How does a small protein grip a surface that is largely oily but rimmed with charge? The target here, a TetR family transcriptional regulator from Anaerolinea, poses that problem with a patch of aromatic and aliphatic helix residues bordered by arginines and lysines. Covering nonpolar surface generally pays, while taking water away from a polar group is costly unless it finds a new partner.

The target sequence is: MRQRILREATRQFVERGFDGVSIRDLAEACQVTNAALYYHFPDKEHLFLEILEQGLENFTRILRNAREKYPASTQDCLKEFILGIFTQVPPESRGVMRLATQEMEKLSPGLREKFKEIYAKEFLHPLEEILREGQARGEVRPLPSNLLVWAFLGIFYPFLASESHPNFSADTPEILLSIFWKGIQP

The starting binder, a helical miniprotein of 65 residues, is: SAREELLEYARILKEIFDKYSDDLDDEELRELLLSSVYFAYKFFFGDDKDALEEAKEIVKEVLNE

Structure prediction before any mutation:
Amino acid sequence: MRQRILREATRQFVERGFDGVSIRDLAEACQVTNAALYYHFPDKEHLFLEILEQGLENFTRILRNAREKYPASTQDCLKEFILGIFTQVPPESRGVMRLATQEMEKLSPGLREKFKEIYAKEFLHPLEEILREGQARGEVRPLPSNLLVWAFLGIFYPFLASESHPNFSADTPEILLSIFWKGIQP
Amino acid sequence: SAREELLEYARILKEIFDKYSDDLDDEELRELLLSSVYFAYKFFFGDDKDALEEAKEIVKEVLNE
Repeated sequence: MRQRILREATRQFVERGFDGVSIRDLAEACQVTNAALYYHFPDKEHLFLEILEQGLENFTRILRNAREKYPASTQDCLKEFILGIFTQVPPESRGVMRLATQEMEKLSPGLREKFKEIYAKEFLHPLEEILREGQARGEVRPLPSNLLVWAFLGIFYPFLASESHPNFSADTPEILLSIFWKGIQP
Repeated sequence: SAREELLEYARILKEIFDKYSDDLDDEELRELLLSSVYFAYKFFFGDDKDALEEAKEIVKEVLNE
């Protein structure tokens, strides 16, 4: 029951945003009572936060595995990460981290800051380390590594919920990596 | 400053997109830049009432240089 609620809520939040989802509509879609939903999730904010945390866990797991597989090649590591997102994360879940960026302000300040700290520590910092290691190996230009992280995400994130983008195709993940890599190599 | 970092970020994105973008018209490039700069602004400064207008000003500066 809990996982079915999370899958349906993820789909609705990605589609409609935070304000567009109601507990009643979600309970109806899951064929459960409002009371059953509140038993698992005390309010919409905590449900939303858990969806964001699961989305982050998907990304951090895939990045960690890519880093372990290609510890000496920044290009291969980033390629493995991008392809891992598109092969291992269900389509309905791929848009969660883009949603996080757009709707994080709907969280209370305390929860928002907590999520931002975890996001930085578990995803942004490791990604920056991969880029800095590439700089140390001569693979990557000596640009500010924090800006390289944001360039990577800025190229990649708009295509995560990709069905609506006019230029999306099955080759889009590899094309996006090629664009980024051409921009940052020496 | 944070605004200067966002300007540098936007210039890097434009350079990257320009290298790829034989298939992007000027409006598509502007929309991609705005989306990416707005994404970065919201993460660093929050989605305040001026966020979109600040991102538009940064994109204007990058494209008109």

Each step makes one or two swaps in the parent, meaning the best design so far. All structures and binding effects here are model predictions, and experiments might show something different.

## Step 1: binder position 15

Is it true that tyrosine in place of Glu15 makes a poorer binder? Yes, predicted binding is weaker, and the parent stays.

Glu15, on the binder's first helix, just grazes the target's Arg141. Tyrosine removes a negative charge near that arginine, which may be the cost, but the variant's placement is too uncertain to tell.

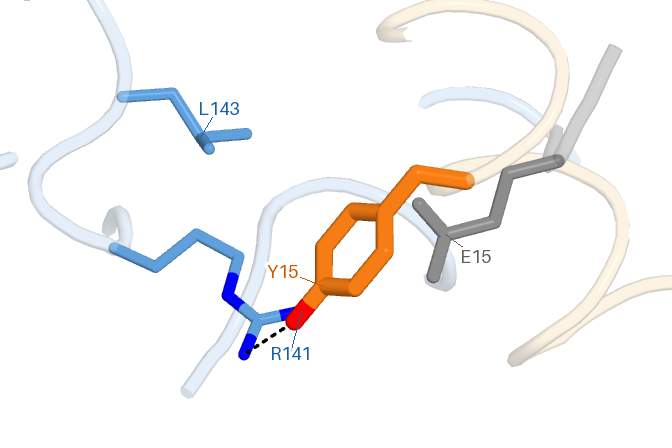
Tyrosine in place of Glu15, with the old side chain gray, the new one orange and the target's Arg141 and Leu143 blue. Throughout, dashed lines are the polar contacts of just the one model drawn; the discussion ignores those that don't recur across predictions.

## Step 2: binder position 23

What would you expect glycine in place of Asp23 to do to binding, if anything? It is predicted to strengthen it, and this variant becomes the parent.

Neither residue keeps a contact with the target, so the interface offers no explanation. Glycine allows unusual backbone angles, which may suit this binder loop.

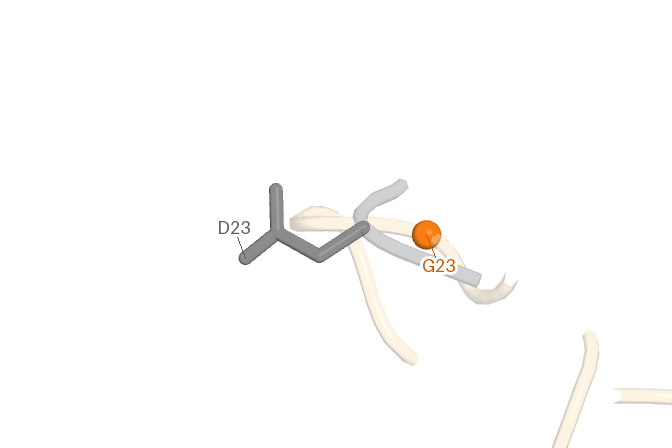
Glycine in place of Asp23, with the old binder laid onto the new pose and no target residue near enough to draw.

## Step 3: binder position 19

Is glutamate in place of Lys19 favorable or unfavorable for binding? It is computed to be unfavorable, so lysine stays.

Lys19, on the first helix, sits near the target's like-charged Arg141, but it also lies against target Lys182 and Gly183 and hydrogen-bonds to the Lys182 backbone. Glutamate keeps only the Gly183 contact. It cannot donate that hydrogen bond, which apparently matters more than relieving the repulsion.

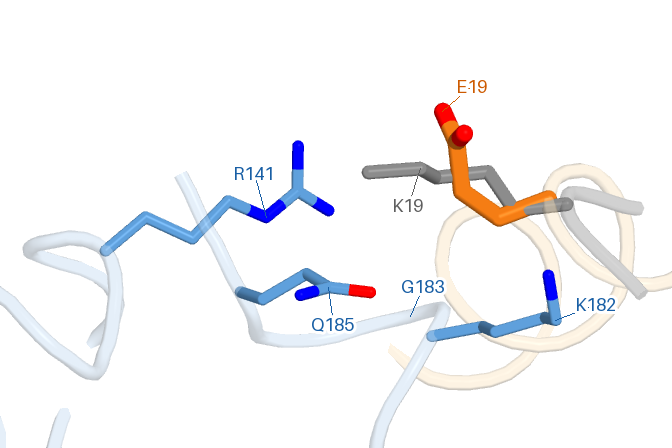
Glutamate in place of Lys19, with target Arg141, Lys182, Gly183 and Gln185.

## Step 4: binder positions 17 and 44

Does the binder lose affinity with tryptophan in place of Phe17 and leucine in place of Phe44? Yes, predicted affinity falls, and neither swap is kept.

Phe17, on the first helix, rests against target Ile155 and Ile179, whereas tryptophan meets Ile155, Phe159 and Leu176. On the second helix, Leu44 only brushes the target's Trp150, where Phe44 sits snugly. The whole binder shifts and other contacts change, so neither swap can take the blame alone.

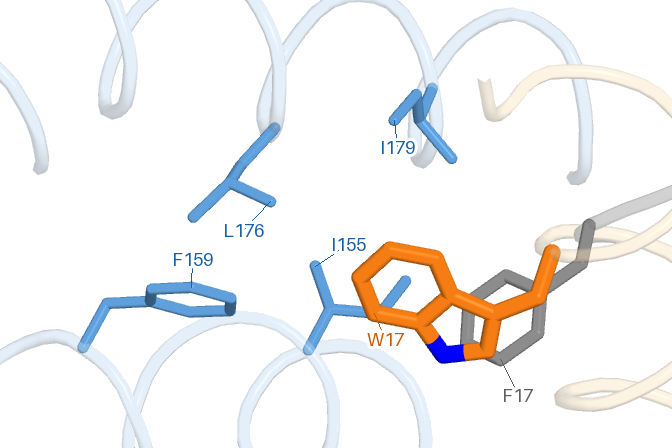
Tryptophan in place of Phe17, with target Ile155, Phe159, Leu176 and Ile179.

## Step 5: binder position 38

Would a variant with phenylalanine in place of Tyr38 bind less well than the parent? Yes, it is modelled to bind less well, and tyrosine stays.

The swap removes just a hydroxyl from the second helix. Neither ring has a lasting contact with the target, so the loss goes unexplained.

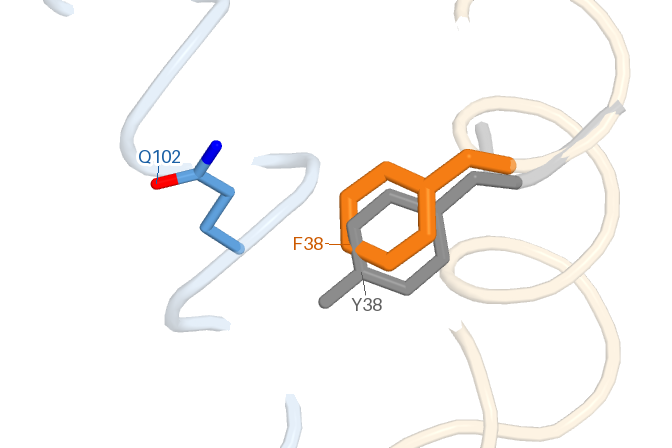
Phenylalanine in place of Tyr38, with target Gln102.

## Step 6: binder positions 31 and 39

Is binding diminished with isoleucine in place of Glu31 and proline in place of Phe39? Yes, predicted binding drops sharply, and both swaps are discarded.

Both sit on the second helix. Glu31 has no regular target partner, but Phe39 nestles among target Thr101, Trp150, Leu153 and Tyr157. The variant cannot be placed reliably. Proline removes the aromatic ring and tends to break helices, making it the likelier culprit, though it is not tested alone.

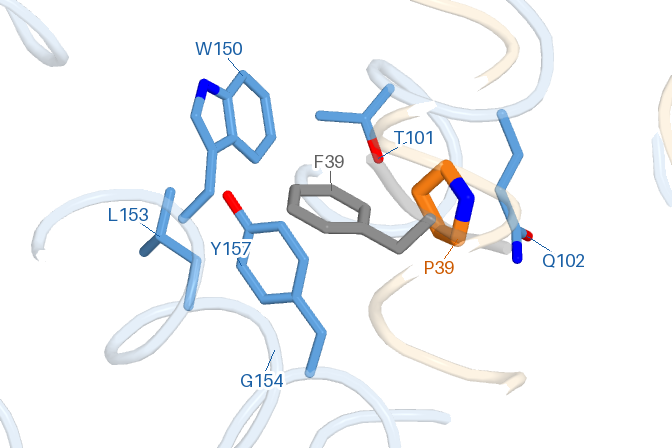
Proline in place of Phe39, with target residues including Thr101, Trp150, Leu153 and Tyr157.

## Step 7: binder position 28

If a colleague says that isoleucine in place of Glu28 weakens binding, should you agree? No, predicted binding is comparable, and the parent is retained.

Glu28, on the second helix, leans on target Asn167 and Phe168, while isoleucine merely skims Phe168. Binder Ile16 and Lys19 also lose contacts with target Phe180 and Lys182, respectively. Evidently, not every lost contact carries a net cost.

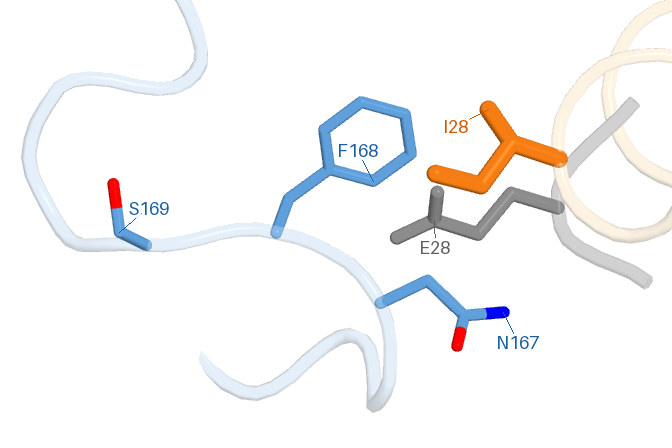
Isoleucine in place of Glu28, with target Asn167, Phe168 and Ser169.

## Step 8: binder position 16

What do you expect from aspartate in place of Ile16? It is predicted to weaken binding greatly, so isoleucine stays.

Ile16 reaches from the first helix to target Phe180, Gly183 and Ile184. With aspartate, no dependable bound arrangement emerges. The probable reason is the cost of burying a charge against nonpolar surface.

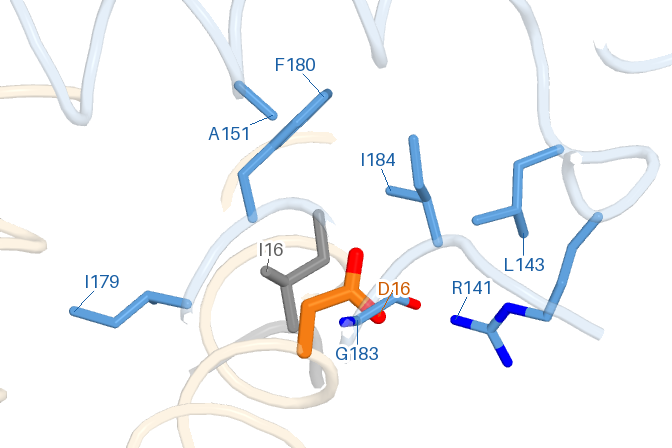
Aspartate in place of Ile16, with the variant laid onto the parent's pose among target residues including Phe180, Gly183 and Ile184.

## Step 9: binder position 42

Does methionine in place of Lys42 help or hinder binding? It is predicted to hinder it, and the swap is dropped.

Both side chains lie against target Gln102 from the second helix. Elsewhere, binder Lys19 loses its hold on target Lys182. That also happens in step 7 without a penalty, so the missing positive charge may matter more, though the contacts do not settle it.

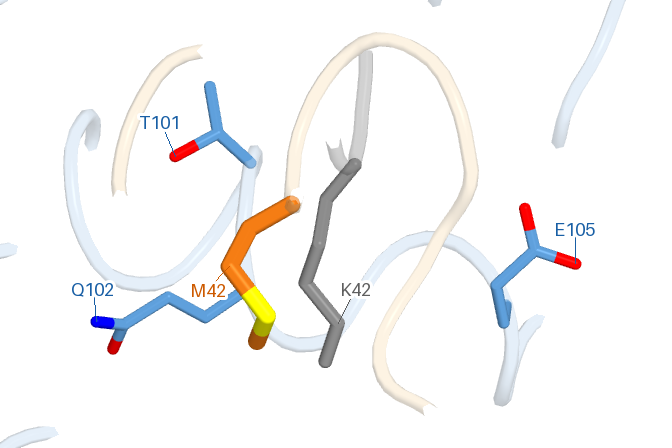
Methionine in place of Lys42, with target Thr101, Gln102 and Glu105.

## Step 10: binder positions 31 and 32

Is affinity lost with leucine in place of Glu31 and isoleucine in place of Leu32? Yes, the computed loss is large, and the parent stands.

Glu31 makes no consistent target contact, and Leu32 only brushes target Ile155 and Phe159, which hardly explains why the variant has no trustworthy pose. Isoleucine's branching near the backbone may disturb the second helix. Both steps that replace Glu31 also fare very badly, but neither isolates it.

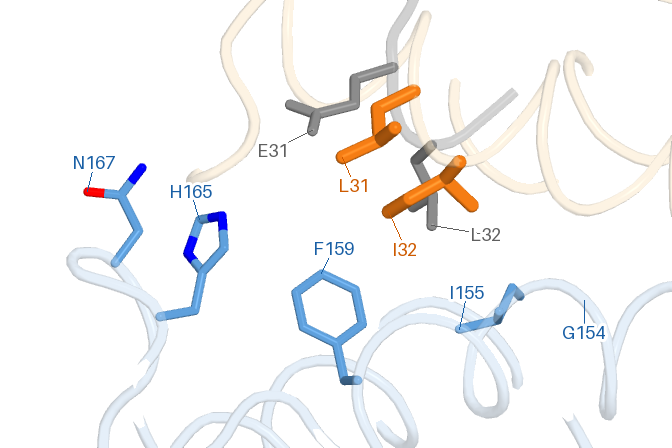
Leucine in place of Glu31 and isoleucine in place of Leu32, with target Gly154, Ile155, Phe159, His165 and Asn167.

## Step 11: binder position 15

Would lysine in place of Glu15 bind the target less well? Yes, by prediction, so glutamate stays.

In the current parent, Glu15 forms a salt bridge with target Arg141, whereas lysine reverses the charge and scarcely reaches it. Since neutral tyrosine also loses here, the negative charge seems to be what counts.

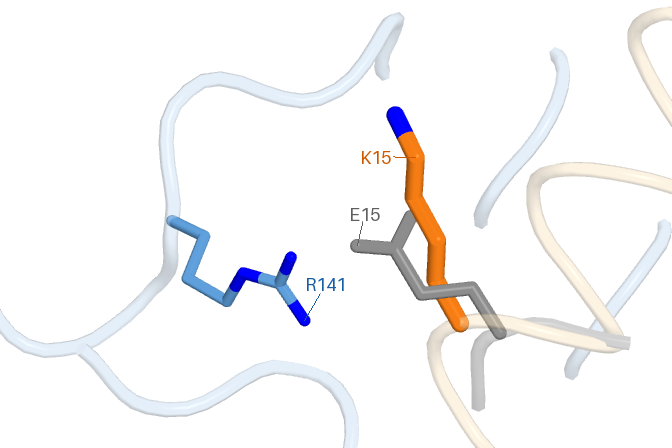
Lysine in place of Glu15, with target Arg141.

## Step 12: binder position 9

Does phenylalanine in place of Tyr9 diminish binding? Yes, modelled binding is diminished, and tyrosine is kept.

Tyr9, on the first helix, lies against target Trp150 and Ala151 and hydrogen-bonds to the Trp150 backbone. Phenylalanine keeps that packing and adds target Leu147, but has no hydroxyl. The extra nonpolar contact apparently cannot repay the lost hydrogen bond.

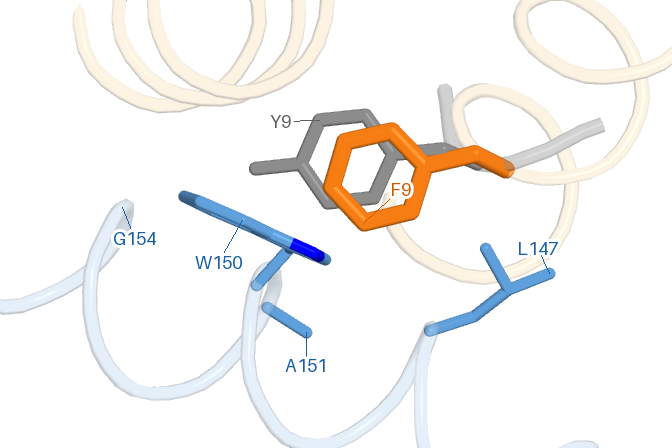
Phenylalanine in place of Tyr9, with target Leu147, Trp150, Ala151 and Gly154.

## Step 13: binder position 19

Is it true that arginine in place of Lys19 makes a poorer binder? No, it is predicted to bind more strongly and becomes the parent.

Arginine gives up target Lys182 but hydrogen-bonds to the backbone of target Gln185 and Pro186. It keeps the Gly183 contact and rests against target Arg141 despite their like charges. Its broad, donor-rich tip probably suits the exposed backbone at the target's end, which also fits glutamate's loss here.

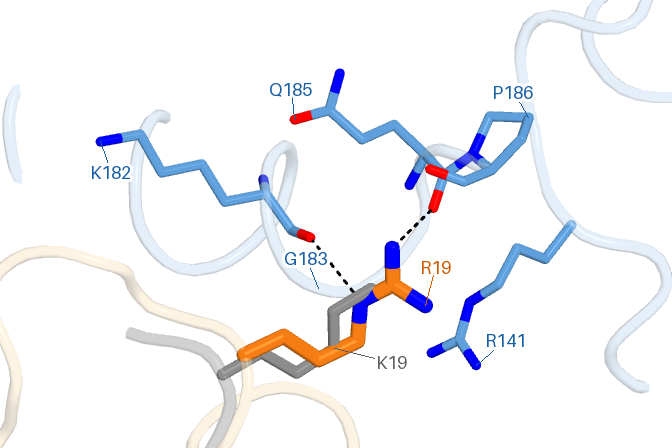
Arginine in place of Lys19, with target Arg141, Lys182, Gly183, Gln185 and Pro186.

## Step 14: binder position 6

What, if anything, should phenylalanine in place of Leu6 do to binding? Computed binding strengthens, and the swap is carried forward.

Neither residue engages the target steadily, but others along the first helix rearrange. Binder Tyr9 leaves target Trp150 to hydrogen-bond with Asn146. Binder Leu13 and Ile16 gain target Leu147 and Leu143, respectively, while binder Glu8 loses Leu147. The larger ring may act indirectly by adjusting how the helix sits.

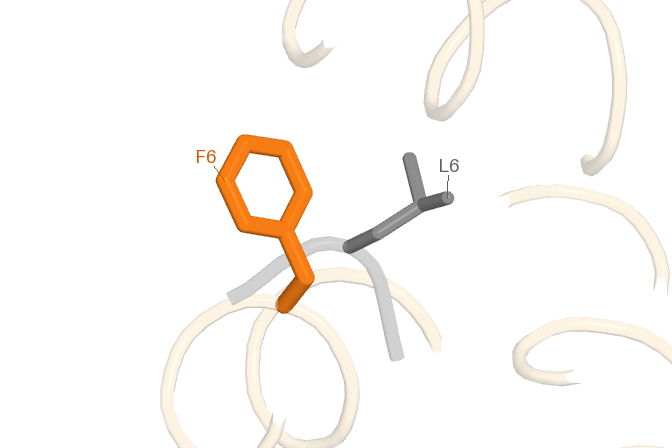
Phenylalanine in place of Leu6, with no target residue near enough to draw.

## Step 15: binder positions 21 and 60

Are aspartate in place of Ser21 and aspartate in place of Lys60 together favorable or unfavorable? They are predicted to be favorable, and both join the parent.

Ser21, in a loop, has no stable target partner, whereas Asp21 forms a salt bridge with target Lys182. Position 60, on the third helix, stays out of contact. The bridge is a plausible cause, but the pair also makes the binder more negative overall, and the credit cannot be divided.

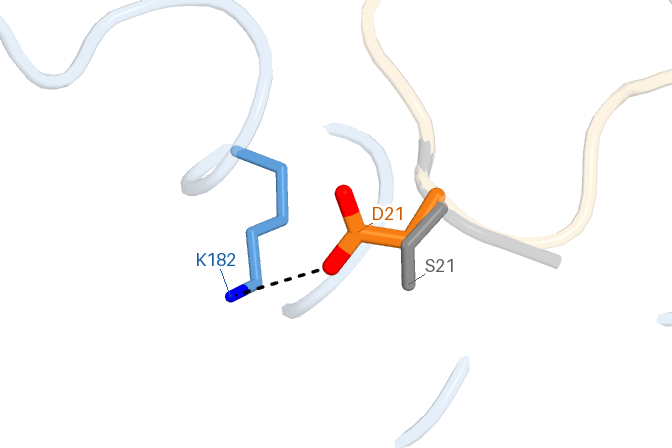
Aspartate in place of Ser21, with target Lys182.

## Step 16: binder position 44

Does the binder lose affinity with isoleucine in place of Phe44? Yes, predicted affinity falls steeply, so phenylalanine stays.

In this parent, Phe44 lightly touches target Lys116 and Trp150, while isoleucine grazes only Lys116. Elsewhere, binder Ile12 and Leu13 lose target Leu147 and binder Phe39 loses target Arg98, although other contacts form. So large a penalty for so light a contact suggests that the ring helps hold the surrounding interface in shape.

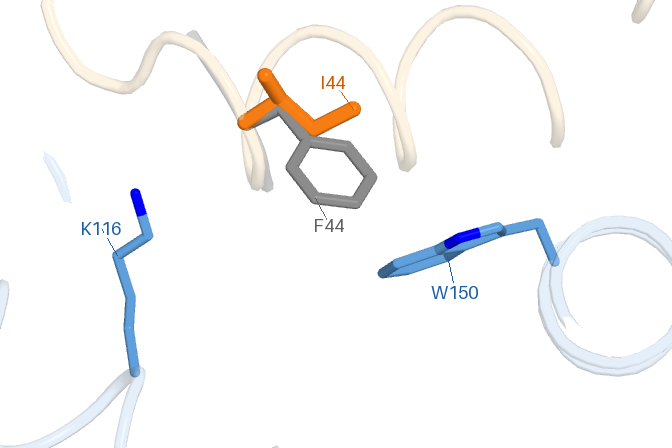
Isoleucine in place of Phe44, with target Lys116 and Trp150.

## Step 17: binder position 36

Would a variant with alanine in place of Ser36 bind less well than the parent? No, it is expected to bind about as well, and the parent is retained.

Ser36, on the second helix, hydrogen-bonds to the backbone of target Trp150, while alanine just brushes Trp150, Ala151 and Gly154. New contacts elsewhere may compensate, including a hydrogen bond from binder Tyr9 to the backbone of target Leu147.

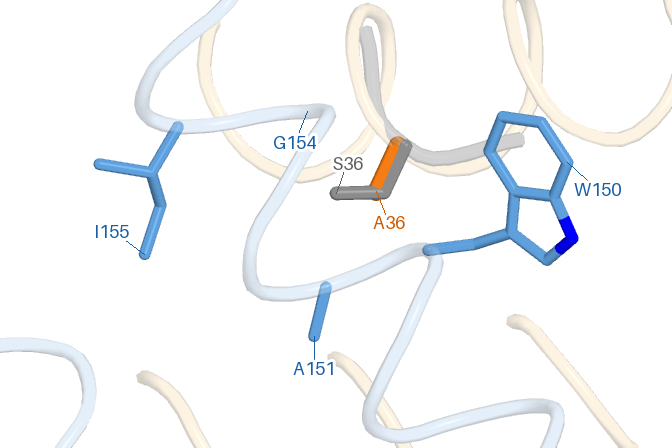
Alanine in place of Ser36, with target Trp150, Ala151, Gly154 and Ile155.

## What the target asks of a binder

The best design comes from step 15, carries Phe6, Arg19, Asp21, Gly23 and Asp60, and is predicted to bind far better than the start.

Its sequence is: SAREEFLEYARILKEIFDRYDDGLDDEELRELLLSSVYFAYKFFFGDDKDALEEAKEIVDEVLNE

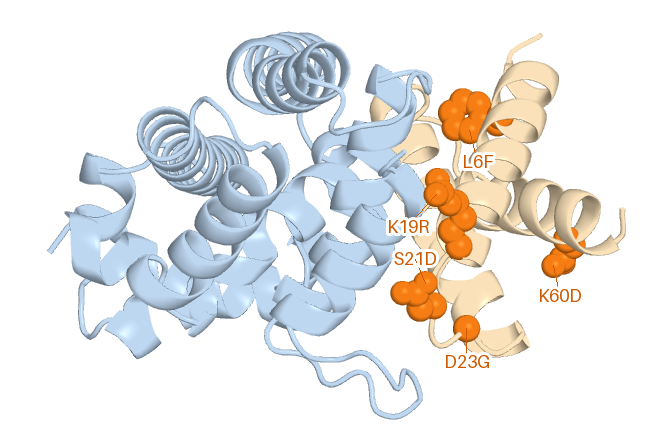
The final complex, with the target pale blue, the binder pale orange and side chains that differ from the start as orange spheres.

The predictions favor a nonpolar face spanning two binder helices. On the first, Ile12, Leu13, Ile16 and Phe17 cover a target surface that includes Leu147, Ala151, Ile155 and Ile184. On the second, the rings of Phe39 and Phe43 meet target Trp150 and nearby tyrosines, and Phe44 does better than either aliphatic replacement, although leucine is tried only in a pair.

Around that face, they favor matched polar groups on the binder: a tyrosine hydroxyl at 9, acids at 15 and probably 21 for target Arg141 and Lys182, arginine at 19 for the target's terminal backbone, and lysine at 42, which ends up paired with target Glu105. They also favor Phe6 and Gly23, away from direct contact, and tyrosine at 38, while positions 28 and 36 tolerate the swaps tried.

They disfavor burying a charge at binder position 16, removing or reversing the charges at 15, 19 and 42, and probably putting proline in the second helix. Added oiliness is no predicted substitute for a well-placed polar partner.